Reading the interface of a minibinder for a Nocardia DUF7691 protein

One arginine gives this site its character: it is positively charged, yet it sits among leucines on a target helix, so a binder must suit both charge and grease. The target is a DUF7691 domain-containing protein from Nocardia, and the sequence shown may be only one domain of it.

Target sequence: MFGPLDGLLRERGSALTGRDVLRQLLCGEAQQVDLGACYGYALHLLCEYGGCALSGWAVRAGWSDAVRDGLAAVGVDFDPMLLVGSGAPVELPPYDGPPRIGSLTRGEISALSNEFAGLRSARLRDRQIAEAVDELLDWLQICLDRDLDLMCFLL

That arginine is the target's R19. Its neighbors on the target include L22, R23, L26 and C27. Further along lie L43, L45, L46, Y49 and G50, and then a loop with the acids D145, D147 and D149.

The binder is an 84-residue minibinder.

Starting design: KESSKELVEKAKNLLKKARKKKKKDKDGKFRLNFKEFMELLKILFELLFENDNPDEELIEEFREILKESDLDELFPAFEKYFKQ

Here is the predicted structure of the unmutated complex.
């Protein structure tokens, strides 16, 4: 039975198996420079089974700009696309397209949570923006309560 | 490569070090940060795929290690998706 990673590798014409990709990712063997997205997908799968699954945002055109602008109007300087802008916390070969990966350590989560200190979602005029912000605050609090890093994927 | 017994001991030592630095929750469990998680995954990979005849008792010890850090679903996921 082939896993989803094996299917992606075949689409890219690679002779590697999902096990080979995993060995390269986990055990420090040389990674193939044109397979960065495969390593990113493997990392997503590992985090899906080893992490605490949280809700996701339903993203539409202009959504991230709307959230950023809504937060700026109440004095919070935060672009939600930064959650997937920092890259994986392990070095991967560069690639374009999905999955886009970002991560926050415990300290970065604490610092971000402090930037939202005192924010009340009722101050936000758009209800959809307020709900997105409430979800983010819940994610940060869960990570702080459970002493977790936050891994974010845009597929 | 390390033997199955050495791998299990390495995982136990990883959890001992992680437990000393972490606040336990109400259930006595703790969580690994990303670096610790990746190291434990490396040990799991080596145990499952780099050892031909791991002792069943050692495999069960490893399952208990994963359960202590709330990672007990990892073992079957590795078997389902990556063991071929």
């Amino acid at each position: 039975m082939f896993g989803p990673l094996d299917g992606l590798l075949r689409e890219r014409g690679s002779a590697l198996t999902g096990r080979d990709v995993l060995r390269q990712l986990l055990c420090g063997e040389a990674q193939q420079v044109d397979l960065g997205a495969c390593y990113g997908y493997a990392l997503h799968l590992l985090c899906e089974y080893g992490g605490c699954a949280l809700s996701g945002w339903a993203v539409r055109a202009g959504w991230s700009d709307a959230v950023r602008d809504g937060l700026a109007a109440v004095g919070v300087d935060f672009d939600p696309m930064l959650l997937v802008g920092s890259g994986a916390p392990v070095e991967l070969p560069p690639y374009d397209g999905p999955p886009r990966i970002g991560s926050l350590t415990r300290g970065e989560i604490s610092a971000l949570s402090n930037e939202f200190a005192g924010l009340r979602s009722a101050r936000l005029r758009d209800r959809q923006i307020a709900e997105a912000v409430d979800e983010l605050l819940d994610w940060l609090q869960i990570c702080l309560d459970r002493d977790l890093d936050l891994m974010c994927f845009l597929l | 490569k390390e033997s199955s017994k050495e791998l299990v001991e390495k995982a136990k030592n990883l959890l001992k070090k992680a437990r000393k630095k972490k606040k336990k929750d109400k259930d006595g469990k703790f969580r690994l940060n990303f670096k610790e998680f990746m190291e434990l995954l490396k040990i799991l990979f080596e145990l499952l795929f780099e050892n031909d005849n791991p002792d069943e008792e050692l495999i069960e010890e490893f399952r208990e290690i994963l359960k202590e850090s709330d990672l007990d679903e990892l073992f079957p996921a590795f078997e389902k998706y990556f063991k071929q």

In the starting design, binder helix 2 supplies F34, F37, M38, L41, F45 and F49, while helix 4 supplies A77, F78 and F82. Structures and binding effects here are all computed, not measured, and may be mistaken. Each variant is compared with the template, the best design so far, and replaces it only by ranking higher.

What do F34N and L41K do together, both on binder helix 2?

Result: the variant ranks far lower than the template. F34 packs against the target's L43, P89, V90 and M151, and its backbone hydrogen-bonds to D149; L41 packs on L26 and L46. With both mutations the model finds no placement it can trust, so the new contacts can't be read. A likely reason is that polar and charged groups suit these greasy surroundings poorly.

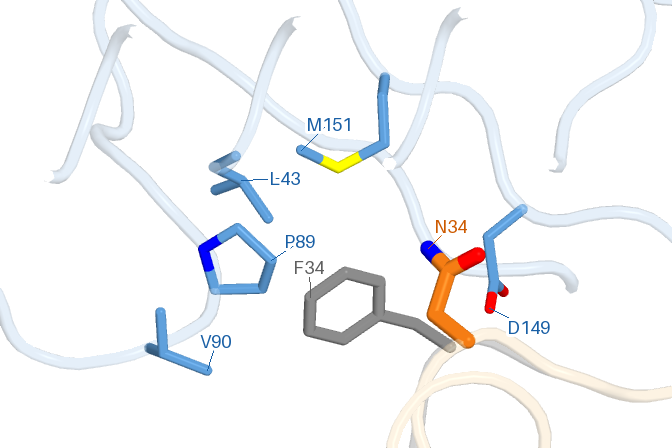
Close-up of F34N, with the old side chain gray, the new one orange and target residues L43, P89, V90, D149 and M151 blue. Each close-up shows one of several predicted models, with close polar atoms joined by dashes; the text goes by what most predictions agree on, which may be fewer bonds.

How does the template respond to L71H, in a binder loop, with Y81L on helix 4?

Result: predicted affinity decreases. L71 packs on the target's G50, whereas H71 only grazes it. Y81 has slight contact with G3 and Y49, and L81 packs on F2 instead. Leucine gains a greasy neighbor but has no aromatic ring to offer Y49, which may matter; the two mutations are not separated.

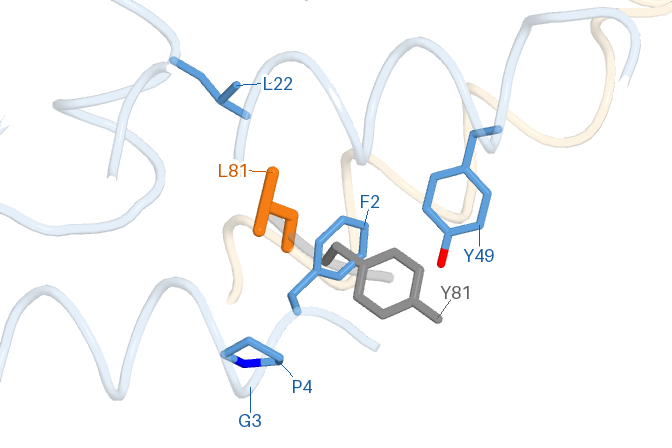
Close-up of Y81L, with target residues F2, G3, P4, L22 and Y49.

What follows from A77P and Y81R, two mutations on helix 4?

Result: the variant scores far below the template. A77 packs on the target's Y49, but P77 has no lasting contact, and R81 merely brushes G3. Nearby, F78 loses L46 and F82 loses L22. Proline tends to disturb helices, which may explain the wider losses, though Y81R could contribute.

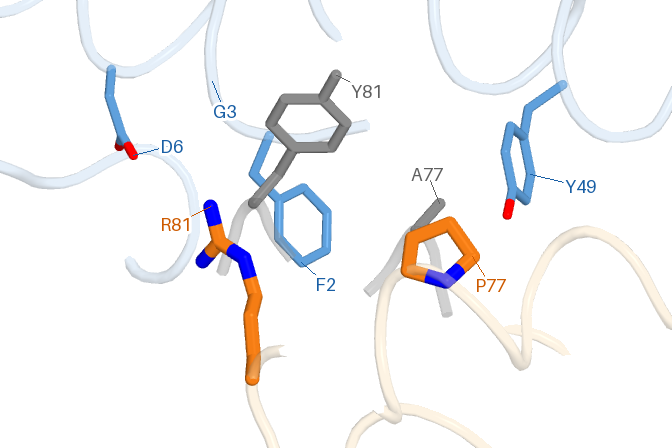
Close-up of Y81R and A77P, with target residues F2, G3, D6 and Y49.

What is the effect of E50R, in the loop after helix 2, with F82M on helix 4?

Result: the predicted effect is negative. E50 forms a salt bridge with the target's R23; R50 makes no lasting contact. M82 keeps its backbone hydrogen bond to R19 and packs on R19 rather than L22. Y81 gains contacts with G18, R19 and L22, while F45 loses R19. Placing a positive charge near R23 probably doesn't help, but F82M may share the cost.

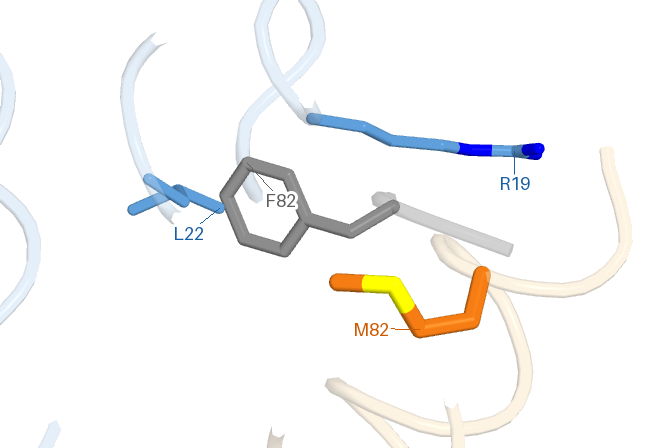
Close-up of F82M, with target residues R19 and L22.

How do L41P on helix 2 and F78I on helix 4 fare as a pair?

Result: predicted binding is greatly reduced. In the template, L41 packs on the target's L26 and L46, and F78 also packs on L46. The variant has no reliable modelled placement, so its contacts can't be compared. Proline within a helix is a plausible culprit, but the pairing leaves the effect of F78I open.

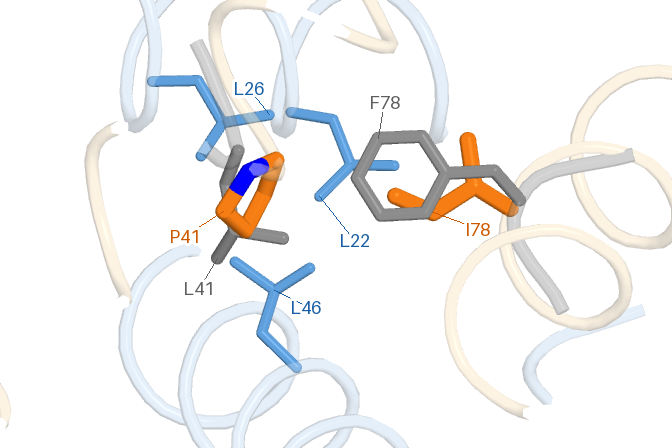
Close-up of F78I and L41P, with target residues L22, L26 and L46.

What changes with R31K, just before helix 2, and L41A within it?

Result: the variant ranks higher and becomes the template, so K31 and A41 are carried forward. R31 packs on the target's L148 but lies close to R146, a like charge. The K31 side chain hydrogen-bonds to the backbone of G51 and packs on C52 and L148. A41 keeps L26 but gives up L46, which M38 now contacts; F34 also gains C47, and E73 gains Y49. The smaller alanine may let its neighbors settle closer, though neither mutation can claim the gain alone.

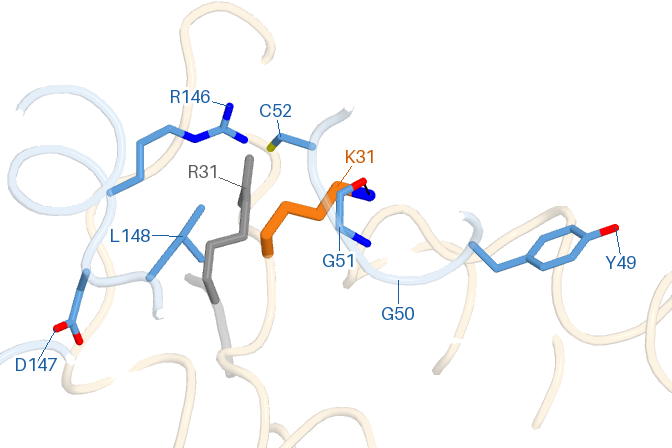
Close-up of R31K, with target residues Y49, G50, G51, C52, R146, D147 and L148.

What do E46D, on helix 2, and E50I, in the loop after it, do to the new template?

Result: predicted binding is about unchanged. D46 touches the target's C27 as lightly as E46 does. I50 loses the salt bridge with R23 and finds no lasting substitute, and F34 loses C47. That salt bridge may therefore add little to the prediction, unless E46D offsets its loss.

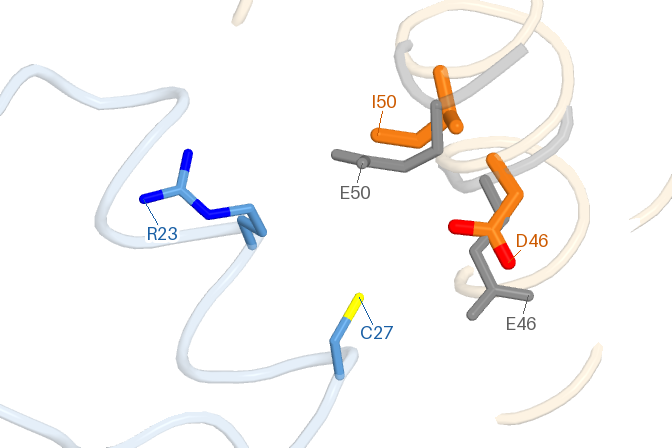
Close-up of E50I and E46D, with target residues R23 and C27.

What comes of K23E, in a loop, and E46N, on helix 2?

Result: the variant scores level with the template, which stays. K23 makes slight contact with the target's D145, and E23 makes none that lasts. N46 still only skims C27. Y81 gains L45 and Y49 and F82 gains L45, while K22 loses D147 and F34 loses C47 and D149. These gains and losses may roughly balance.

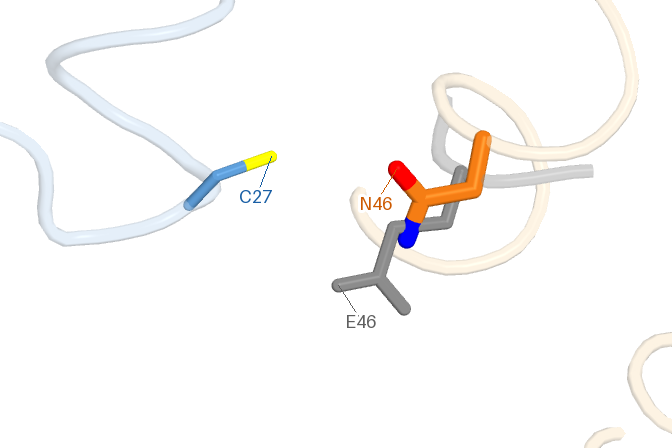
Close-up of E46N, with target residue C27.

Where does the design stand with K22A, in a loop, and F82L, on helix 4?

Result: there is no clear change in predicted affinity. The K22 side chain hydrogen-bonds to the backbone of the target's D147, a contact A22 lacks. L82 keeps R19 and L22 but loses G18. Y81 gains hydrogen bonds to D6 and the backbone of F2. Leucine is still greasy, which may be why it serves adequately at position 82.

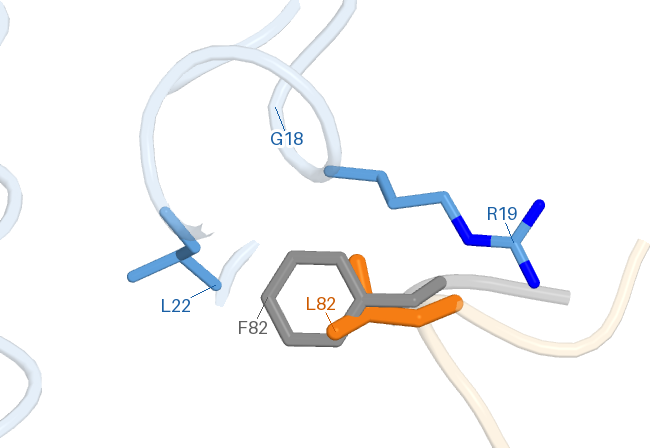
Close-up of F82L, with target residues G18, R19 and L22.

How does K31R, which restores the starting arginine, behave with F82K on helix 4?

Result: the variant ranks about level with the template. R31 hydrogen-bonds to the backbones of the target's G50 and G51 and still packs on C52 and L148. K82 retains only a slight touch on R19, but Y81 gains contacts with R19 and F2. Both residues at position 31 are positively charged, so their similar performance is unsurprising.

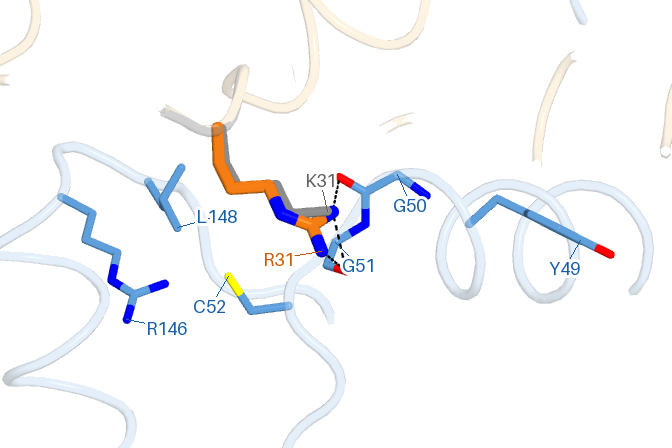
Close-up of K31R, with target residues Y49, G50, G51, C52, R146 and L148.

What happens with L32Y, beside helix 2, and E73A, on helix 4?

Result: predicted binding is reduced. L32 has a light touch on the target's L148, and Y32 has no lasting contact. E73 packs on Y49, while A73 only skims it. Hydrogen bonds from K22 to D147 and from K31 to G51 also disappear, as does F34's contact with C47. Alanine is shorter than glutamate, which may account for the weaker hold on Y49, but L32Y could matter too.

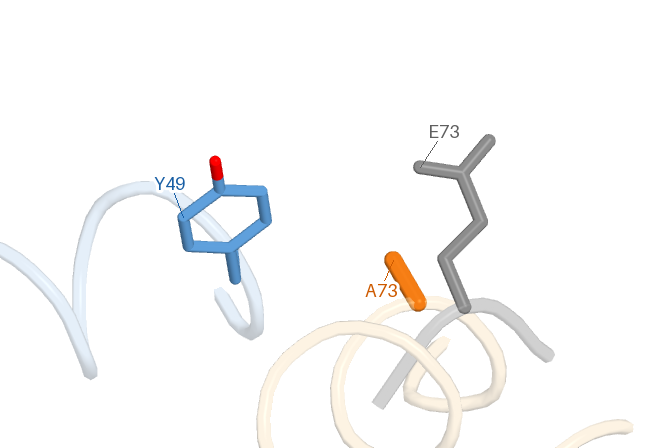
Close-up of E73A, with target residue Y49.

What do K22A, in a loop, and E46L, on helix 2, do as a pair?

Result: the predicted effect is positive, and the variant becomes the template, carrying A22 and L46 forward alongside K31 and A41. A22 gives up the hydrogen bond to the target's D147 backbone, and K31 loses its bond to G51. L46 touches C27 no more firmly than E46 did, while F82 gains L45. The contacts don't explain the improvement, and the pair isn't separated.

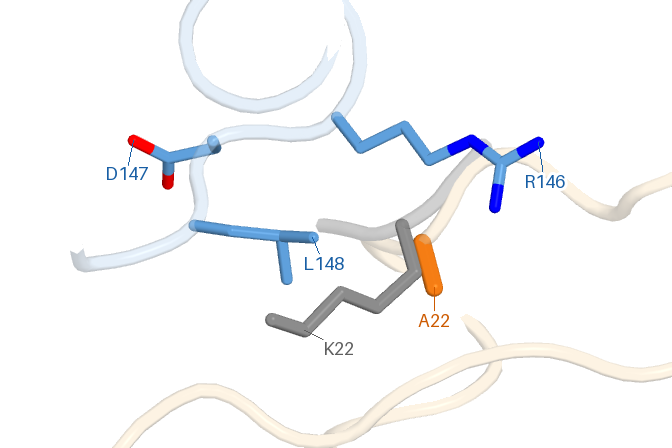
Close-up of K22A, with target residues R146, D147 and L148.

What is the outcome of L71M, in a loop, and Y81E, on helix 4?

Result: the variant ranks lower. M71 still packs on the target's G50. Y81 packs on F2 and Y49; E81 keeps F2 and gains M1, including a hydrogen bond to its backbone, but loses Y49. E73 loses Y49 as well, and F82 loses L45. Glutamate has no aromatic ring to set against Y49, a possible reason for the drop.

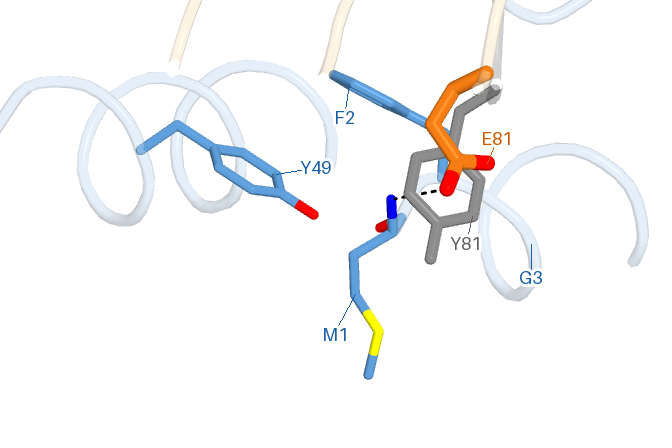
Close-up of Y81E, with target residues M1, F2, G3 and Y49.

How do D25F, in a loop, and A41S, on helix 2, affect the template?

Result: predicted binding is about unchanged. D25 has no lasting contact, whereas F25 packs on the target's R146, and K21 gains a salt bridge with D147. S41 packs on L26 just as A41 does. Serine is nearly as small as alanine, which fits its easy acceptance. The added contacts bring no predicted gain.

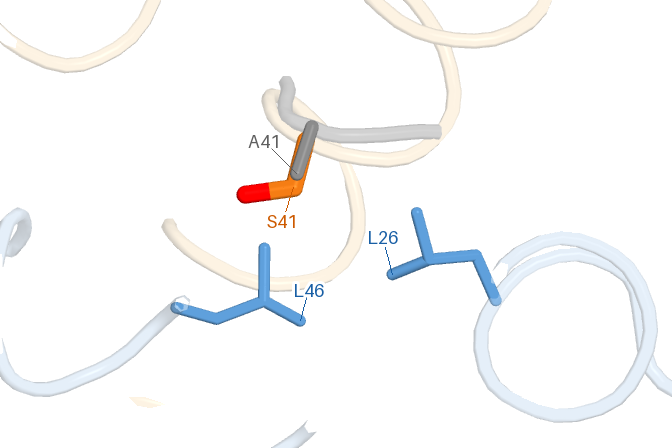
Close-up of A41S, with target residues L26 and L46.

What do K23Y, in a loop, and F78D, on helix 4, produce?

Result: predicted affinity falls sharply. F78 packs on the target's L22, L26 and L46. In the variant the binder sits differently, and D78 only grazes W139 and F153. Y23 loses K23's contacts with D145. An acidic group is a poor match for three leucines, a likely reason for the shift, though K23Y is present too.

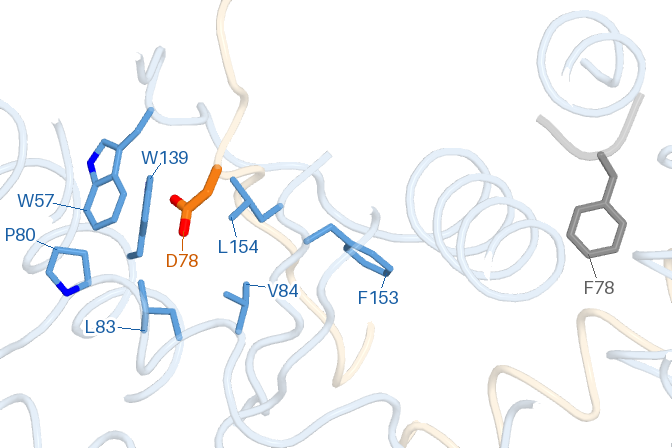
Close-up of F78D, with target residues W57, P80, L83, V84, W139, F153 and L154.

What difference do K23F and D25N make, both in the same binder loop?

Result: the variant scores about the same as the template. K23 packs on the target's D145 and hydrogen-bonds to its backbone; F23 has no lasting contact. N25 lightly touches R146. The D145 contact may simply contribute little to the prediction.

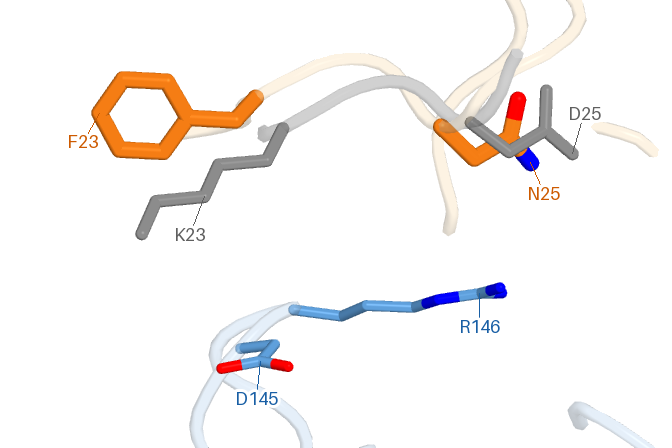
Close-up of K23F and D25N, with target residues D145 and R146.

How do F45V, on helix 2, and K83D, just after helix 4, perform together?

Result: the variant scores below the template. F45 packs on the target's R19, L22, R23 and L26; V45 holds R23 and gains C27 but loses the rest. D83 lacks the backbone hydrogen bond that K83 makes to R19. Valine is smaller than phenylalanine and probably covers less of the site, but K83D may add to the loss.

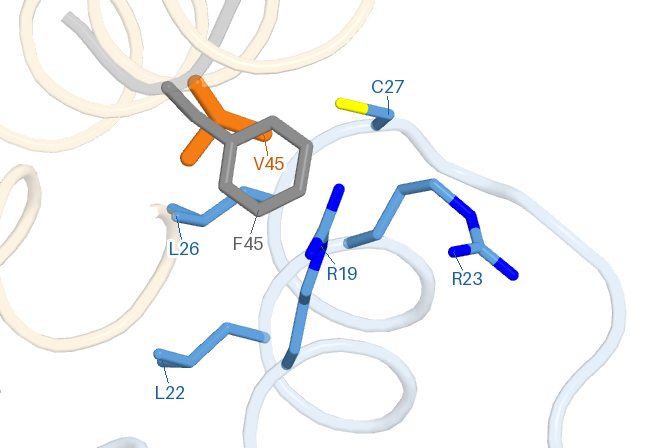
Close-up of F45V, with target residues R19, L22, R23, L26 and C27.

What do two tryptophans do, E50W after helix 2 and F82W on helix 4?

Result: the predicted effect is negative. W50 packs on the target's R23 in place of E50's salt bridge. W82 keeps G18, R19 and L22 but loses L45 and the backbone hydrogen bond to R19. Tryptophan's bulk may be awkward here, but the variant doesn't show at which position.

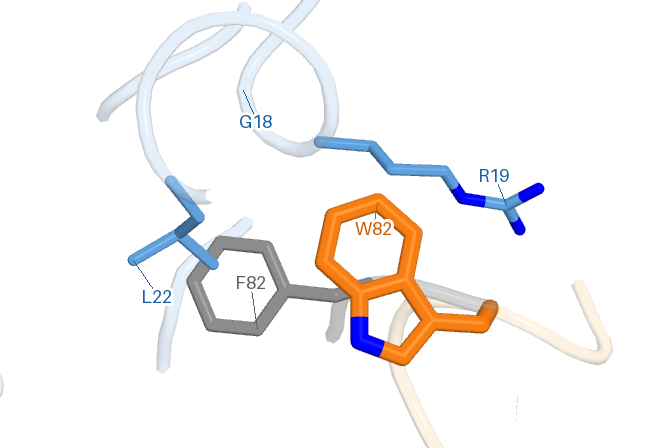
Close-up of F82W, with target residues G18, R19 and L22.

What is the result of F37R, on helix 2, and A77W, on helix 4?

Result: predicted affinity decreases. F37 packs on the target's L46 and G50; R37 hydrogen-bonds to the G50 backbone but loses L46. W77 packs on L45, L46 and Y49, more than A77 reaches, while F34 loses D149. Trading a greasy ring for a charge beside L46 may outweigh the added contacts, although A77W could also do harm.

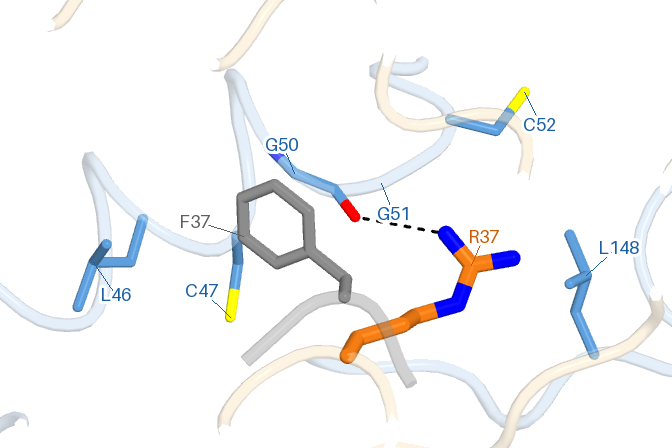
Close-up of F37R, with target residues L46, C47, G50, G51, C52 and L148.

The best design overall carries four mutations relative to the start: K22A, R31K, L41A and E46L. It ranks far higher than the starting design, and its modelled interface is confident.

Final design: KESSKELVEKAKNLLKKARKKAKKDKDGKFKLNFKEFMELAKILFLLLFENDNPDEELIEEFREILKESDLDELFPAFEKYFKQ

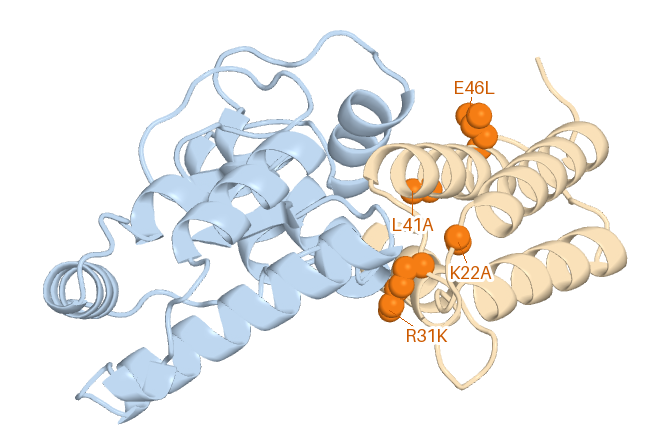
The whole final complex, with the target pale blue, the binder pale orange and the side chains that differ from the start shown as orange spheres.

What does this target want from a binder? The predictions favor a greasy, largely aromatic core. F34 sits by L43, P89, V90 and M151, F37 by L46 and G50, F45 by R19, L22, R23 and L26, and F78 by L22, L26 and L46. Every variant that changes one of these ranks lower, and F78 fares very badly as either isoleucine or aspartate. Each change came with a partner, so the individual costs remain uncertain.

Position 41 appears to want a small side chain: alanine is in the first improved variant and serine holds level, while lysine and proline appear in variants that fall far. Tyrosine looks best at 81, near F2 and Y49, since leucine, arginine and glutamate all accompany losses. Alanine is the safest choice seen at 77, and glutamate at 73.

Other positions are more forgiving. Lysine and arginine both seem to serve at 31. Position 82 accepts leucine or lysine without a clear change, though methionine and tryptophan appear in weaker variants alongside changes at 50. The salt bridge from E50 to R23 seems dispensable, as isoleucine holds level, but arginine and tryptophan there are riskier. Changes at 23 and 25 mostly make little difference, and leucine at 46 belongs to an improved pair whose benefit is unexplained.

What the predictions advise against is proline within the binding helices and charged or polar groups facing the target's leucines. They also caution against counting contacts: several variants gain them and rank no higher.